Engineer: The target is a phosphotransferase system HPr family protein from Spirochaetaceae.

Target sequence: MITRELTVTNPKGIHVRPSGLLYKAALKHQSRIVLSKNGQQADCREIVMILALGAQQGDIITLQVEGPDEVEAAAEIEEIFSLNFMDTD

Starting minibinder: SRTEEEEIEEIEEDIFFRRLFVKVYKKYKRLKKQPKSKRIRRELRILRRVLKILKEELGIDDEEYEDI

Analyst: All structures and mutation effects here are inferred from a model's predictions, not measured.

Engineer: What does E5G do in the binder's first helix?

Analyst: Predicted affinity is about the same. Neither glutamate nor glycine holds a contact with the target here, so there seems little to lose. The starting design remains the incumbent.

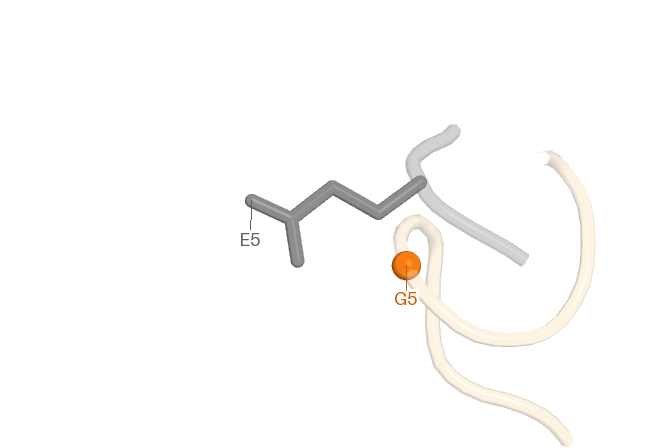
E5G, with the old side chain gray and the new residue orange; target residues, otherwise blue, are too distant to appear. Throughout, dashed lines are the polar contacts of just the one model drawn; only those that persist from model to model count as bonds in the text.

Engineer: And I8S, along the same helix?

Analyst: Computed binding holds steady. A hydrophobic side chain becomes small and polar, but neither engages the target, and I8 stays.

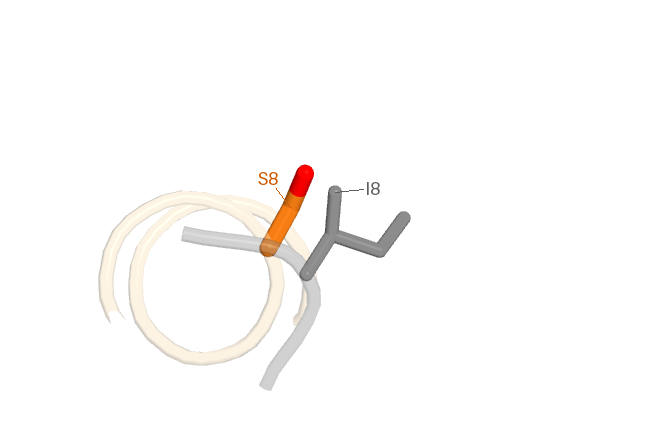
I8S, with no target residue close enough to draw.

Engineer: What about F17I, also in the first helix?

Analyst: Predicted affinity decreases sharply. The binder's F17 rests against target V16, G20 and I47, whereas the mutant cannot be placed reliably on the target. A shorter, branched side chain probably cannot span that patch as the flat ring does.

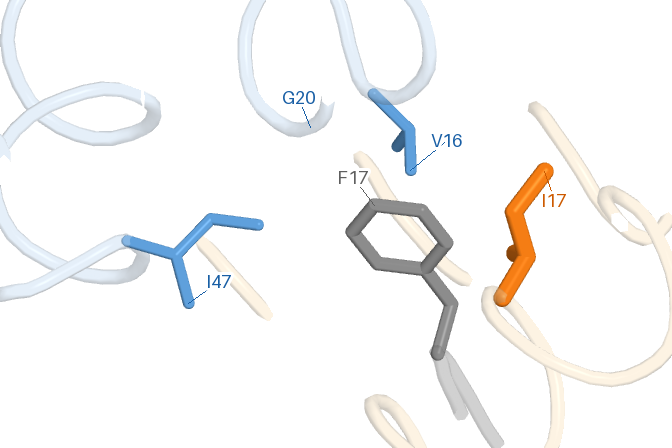
F17I beside target V16, G20 and I47.

Engineer: How does L47I fare in the second helix?

Analyst: It is expected to hurt. The binder's L47 only grazes target V48, and isoleucine makes no lasting contact. Binder R49 also loses its packing against target A52, as does binder I53 against target L51. Branching nearer the backbone may shift how this helix sits.

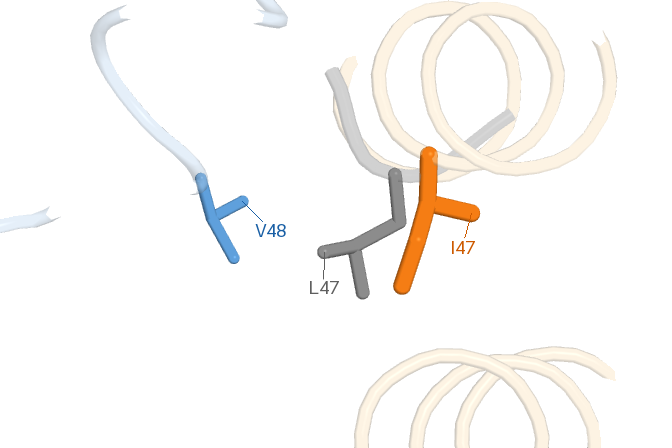
L47I near target V48.

Engineer: What happens with L20Y in the first helix?

Analyst: Computed binding goes down steeply. The binder's L20 meets target I47, a good hydrophobic match, and with tyrosine no dependable bound arrangement emerges. The larger ring and its hydroxyl may not fit there.

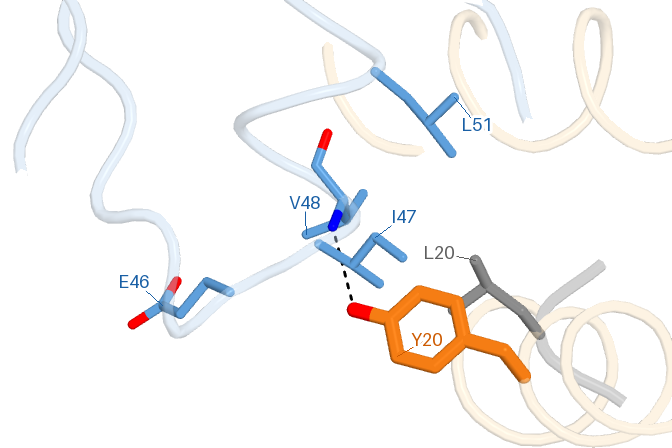
L20Y with target E46, I47, V48 and L51.

Engineer: Suppose I46K and E57D come together in the second helix.

Analyst: Predicted affinity increases, and this design becomes the incumbent. Binder E57 simply lay against target V16. The shorter aspartate packs against target H15 and V16 and hydrogen-bonds to H15 and the V16 backbone. Binder K46 brushes target Q40 as well as A52, which isoleucine already grazed. Binder L20 also gains target V48, and binder I53 gains target H15. The hydrogen bonds are a plausible cause, but neither mutation is tested alone.

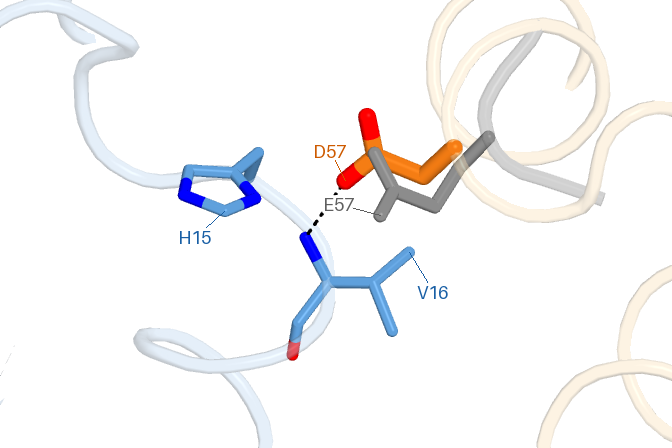
E57D beside target H15 and V16.

Engineer: On that background, what about E4P in the first helix with R49I in the second?

Analyst: The pair is expected to enhance affinity, and both carry forward. Binder position 4 has no stable target contact either way. At 49, isoleucine gives up arginine's hydrogen bond to the backbone of target A52 but still packs against that residue. A compact nonpolar group may suit alanine better, though the proline could also contribute.

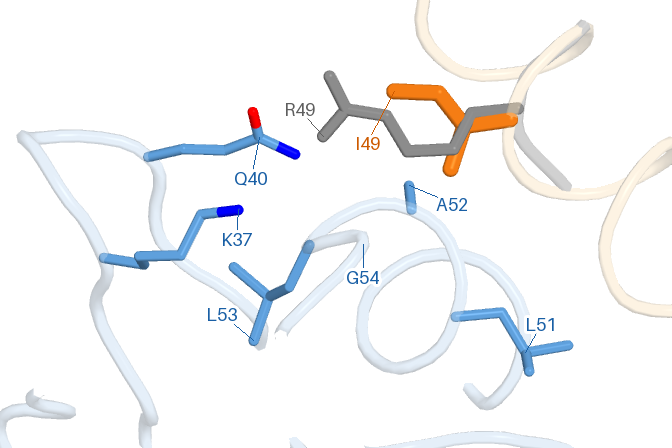
R49I with target residues including Q40, L51, A52 and G54.

Engineer: What does F17V do in the first helix?

Analyst: The design is much less likely to bind, by the model. Phenylalanine covers target V16 and I47, while valine scarcely reaches V16. Binder V50 picks up target V48, but binder F16 loses target Y23, binder L54 loses target L51, and the incumbent's salt bridge from D57 to target K12 breaks. The ring seems to help seat both helices.

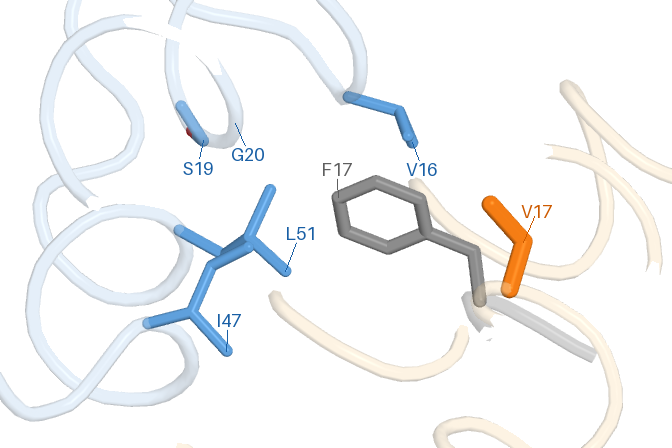
F17V with target V16, S19, G20, I47 and L51.

Engineer: And K46N with V50F, both in the second helix?

Analyst: Predicted affinity decreases greatly. In the incumbent, K46 lies against target Q40 and A52, and V50 against target L51 and A52. The mutant has no trustworthy placement. Phenylalanine may crowd a space sized for valine, but losing the long lysine could matter too.

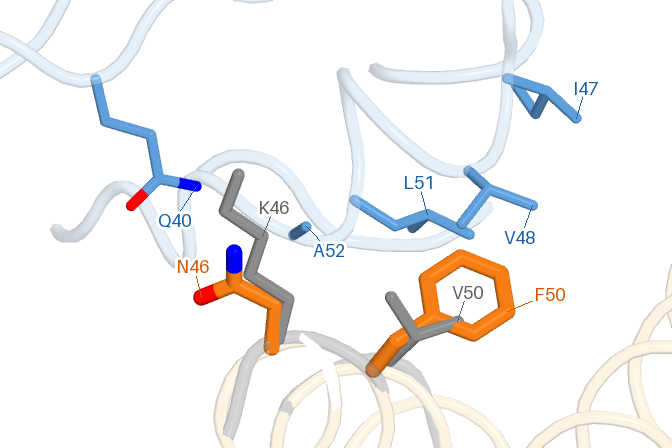
V50F and K46N laid onto the earlier design's pose, with target Q40, I47, V48, L51 and A52.

Engineer: What about a methionine in each helix, F17M and I53M?

Analyst: Computed binding goes down. Binder M17 still reaches target V16 and I47, while M53 keeps target L51 but loses H15. Binder D57 loses its salt bridge to target K12 and hydrogen bond to H15, and binder I49 leaves target A52, although binder L54 gains target V16. Flexible methionines may hold the interface less precisely, but their effects cannot be separated.

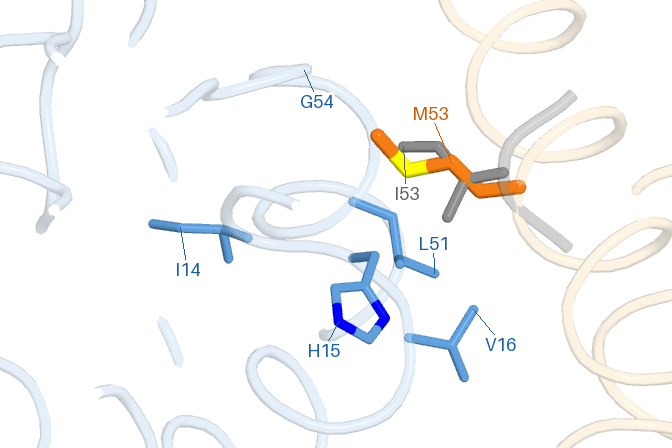
I53M with target I14, H15, V16, L51 and G54.

Engineer: How does V50W fare in the second helix?

Analyst: It is expected to reduce affinity severely. Valine nestles against target L51 and A52, and tryptophan leaves the model without a convincing complex. As a lone mutation, it supports the idea that this spot has little room for bulk.

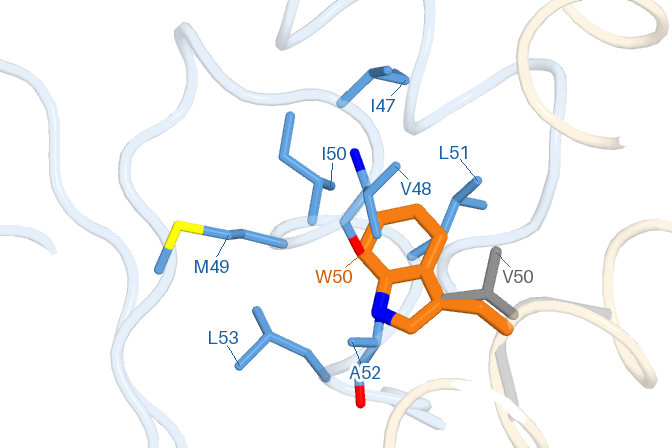
V50W laid onto the earlier design's pose, with target residues I47 through L53.

Engineer: And F17V combined with V50F?

Analyst: Computed binding again goes far down. The incumbent's F17 contacts target V16 and I47, and its V50 contacts target L51 and A52, but the mutant finds no reliable fit. Adding a ring to the second helix apparently cannot make up for removing one from the first.

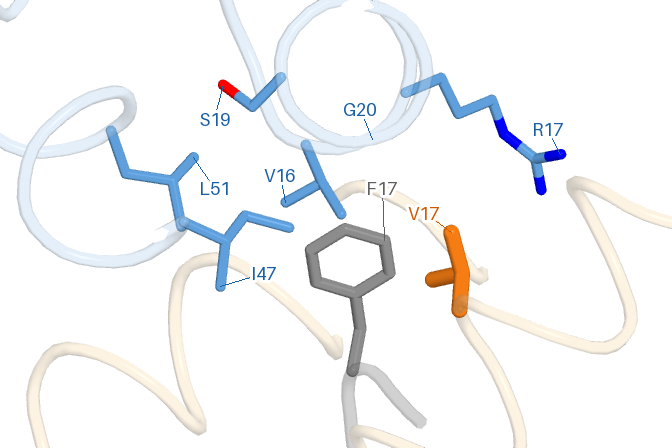
F17V with target residues including V16, G20, I47 and L51.

Engineer: What does I49V do in the second helix?

Analyst: Predicted affinity is essentially unchanged. Valine sits against target A52 as isoleucine does, so the extra carbon seems dispensable. The salt bridge from binder D57 to target K12 disappears at no evident cost. The incumbent keeps I49.

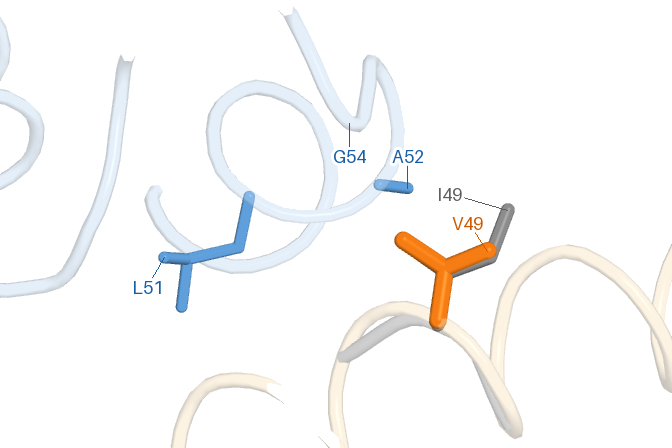
I49V beside target L51, A52 and G54.

Engineer: What about L47R and V50S in that helix?

Analyst: Together they are expected to hurt. Binder position 47 holds no steady contact before or after. Binder S50 keeps target L51 and hydrogen-bonds to the backbone of target V48 and A52, but valine's packing on A52 goes, as does the bridge from binder D57 to target K12. Polar bonds may not repay the lost hydrophobic fit, though arginine could share the blame.

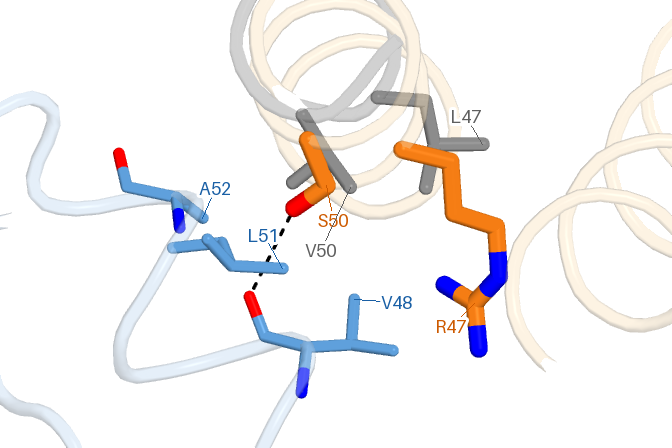
V50S and L47R with target V48, L51 and A52.

Engineer: What happens with D62A, in the loop after the second helix?

Analyst: Computed binding goes up, making this design the incumbent. The mutation removes a negative charge, but neither residue has a persistent target contact, so the contacts don't explain the gain.

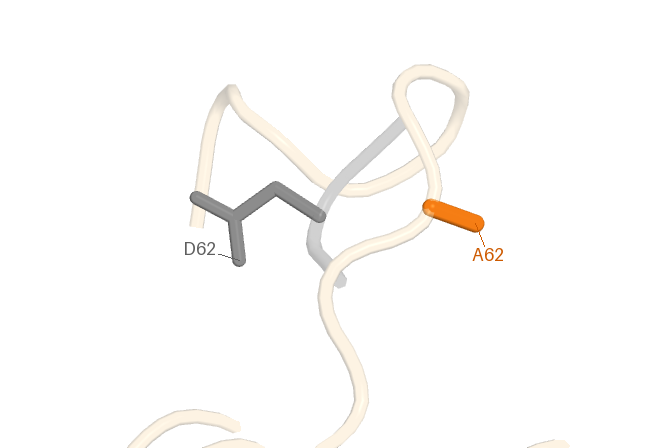
D62A, with the old binder laid onto the new pose and no target residue near enough to draw.

Engineer: And E12K in the first helix with L44I in the second?

Analyst: Predicted affinity stays level. One reverses a charge and the other moves a branch point, but neither site engages the target before or after. Neither is kept.

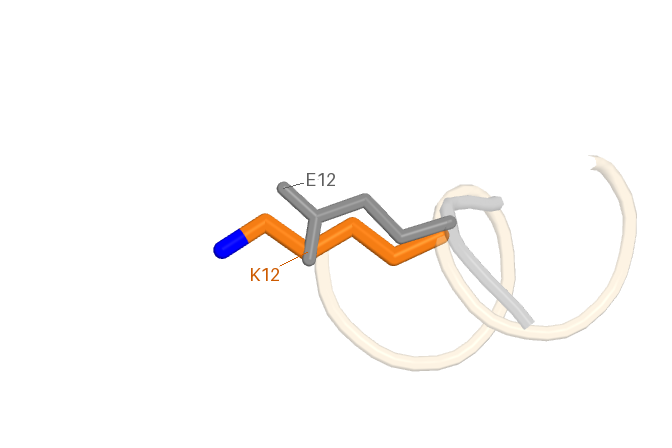
E12K, with no target residue within drawing range.

Engineer: How about F16I in the first helix with D57N in the second?

Analyst: They are expected to reduce affinity substantially. Binder F16 leans on target Y23 and I47, isoleucine holds neither, and binder L20 loses target I47 too. Binder N57 retains the hydrogen bond to target H15 and packing against V16. However, the neutral amide lacks the salt bridge to target K12, the packing against H15 and the bond to the V16 backbone. Either mutation could account for much of the drop.

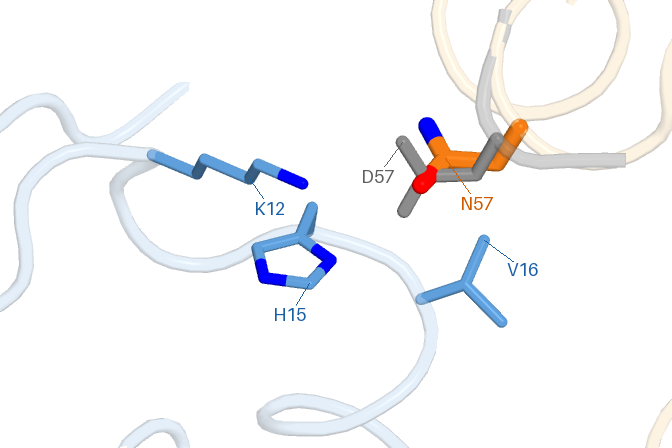
D57N beside target K12, H15 and V16.

Engineer: What about Y28F in the first helix and Q34M in the following loop?

Analyst: The design is about as likely to bind, by the model. Both sites become less polar, but neither has a steady target contact in either form. The incumbent stands.

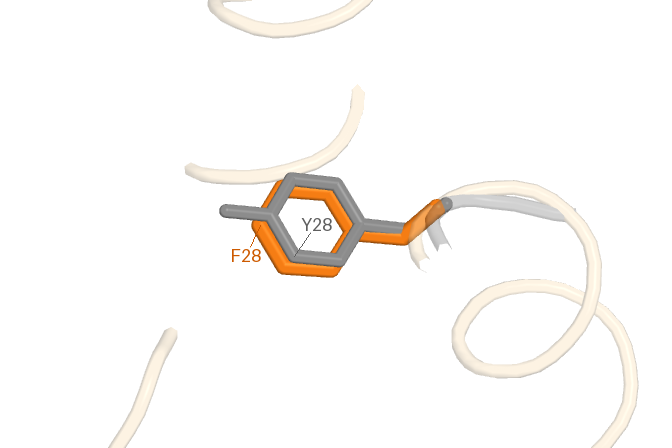
Y28F, with no target residue close enough to show.

Engineer: And K36R, in the loop between the helices?

Analyst: Predicted affinity decreases, so K36 stays. Both side chains are positive, and neither holds on to the target. Binder E13 loses its salt bridge to target R17, but the contacts don't reveal how a loop mutation would cause that.

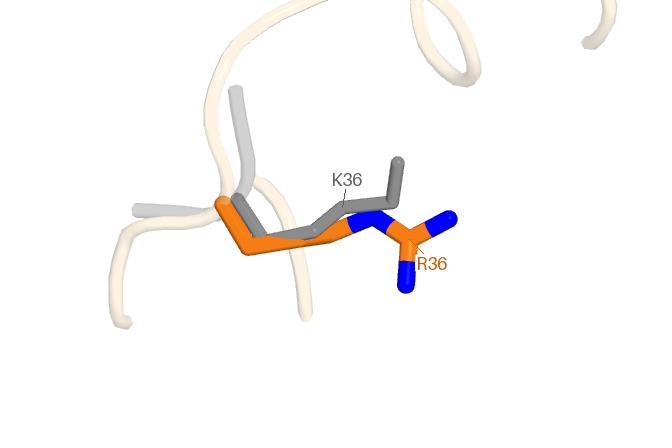
K36R, with no target residue near enough to appear.

Engineer: Which design is best overall?

Analyst: The one carrying E4P, I46K, R49I, E57D and D62A. Its predicted affinity is far above the starting design's, and its interface is modelled with confidence.

Final sequence: SRTPEEEIEEIEEDIFFRRLFVKVYKKYKRLKKQPKSKRIRRELRKLRIVLKILKEDLGIDAEEYEDI

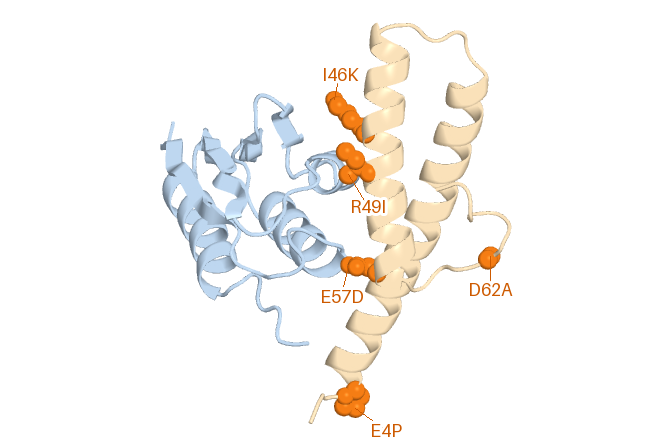
The whole final complex, with the target pale blue, the binder pale orange and side chains that differ from the start as orange spheres.

Engineer: So what does this target want from a binder?

Analyst: The predictions favor a closely fitted hydrophobic center. On the binder's first helix, that means aromatic F17 against target V16 and I47, F16 against target Y23 and I47, and aliphatic L20 against target I47. On the second, it means compact V50 against target L51 and A52, isoleucine or valine at 49 against target A52, I53 against target H15 and L51, and L54 against target L51.

Around that center they favor complementary polar groups. Short, acidic binder D57 pairs with target K12 and hydrogen-bonds to target H15 and the V16 backbone, while binder K46 lies along target Q40 and A52, though those two mutations are only seen to help together. Binder E9 forms a salt bridge with target K24, and binder E13 with target R17 and K24. Alanine is preferred to aspartate at binder position 62, for unclear reasons.

The predictions argue against smaller branched residues at binder position 17, tyrosine at 20, large rings at 50, and F16I together with D57N. Even conservative swaps with little or no target contact, such as L47I and K36R, can lower predicted affinity.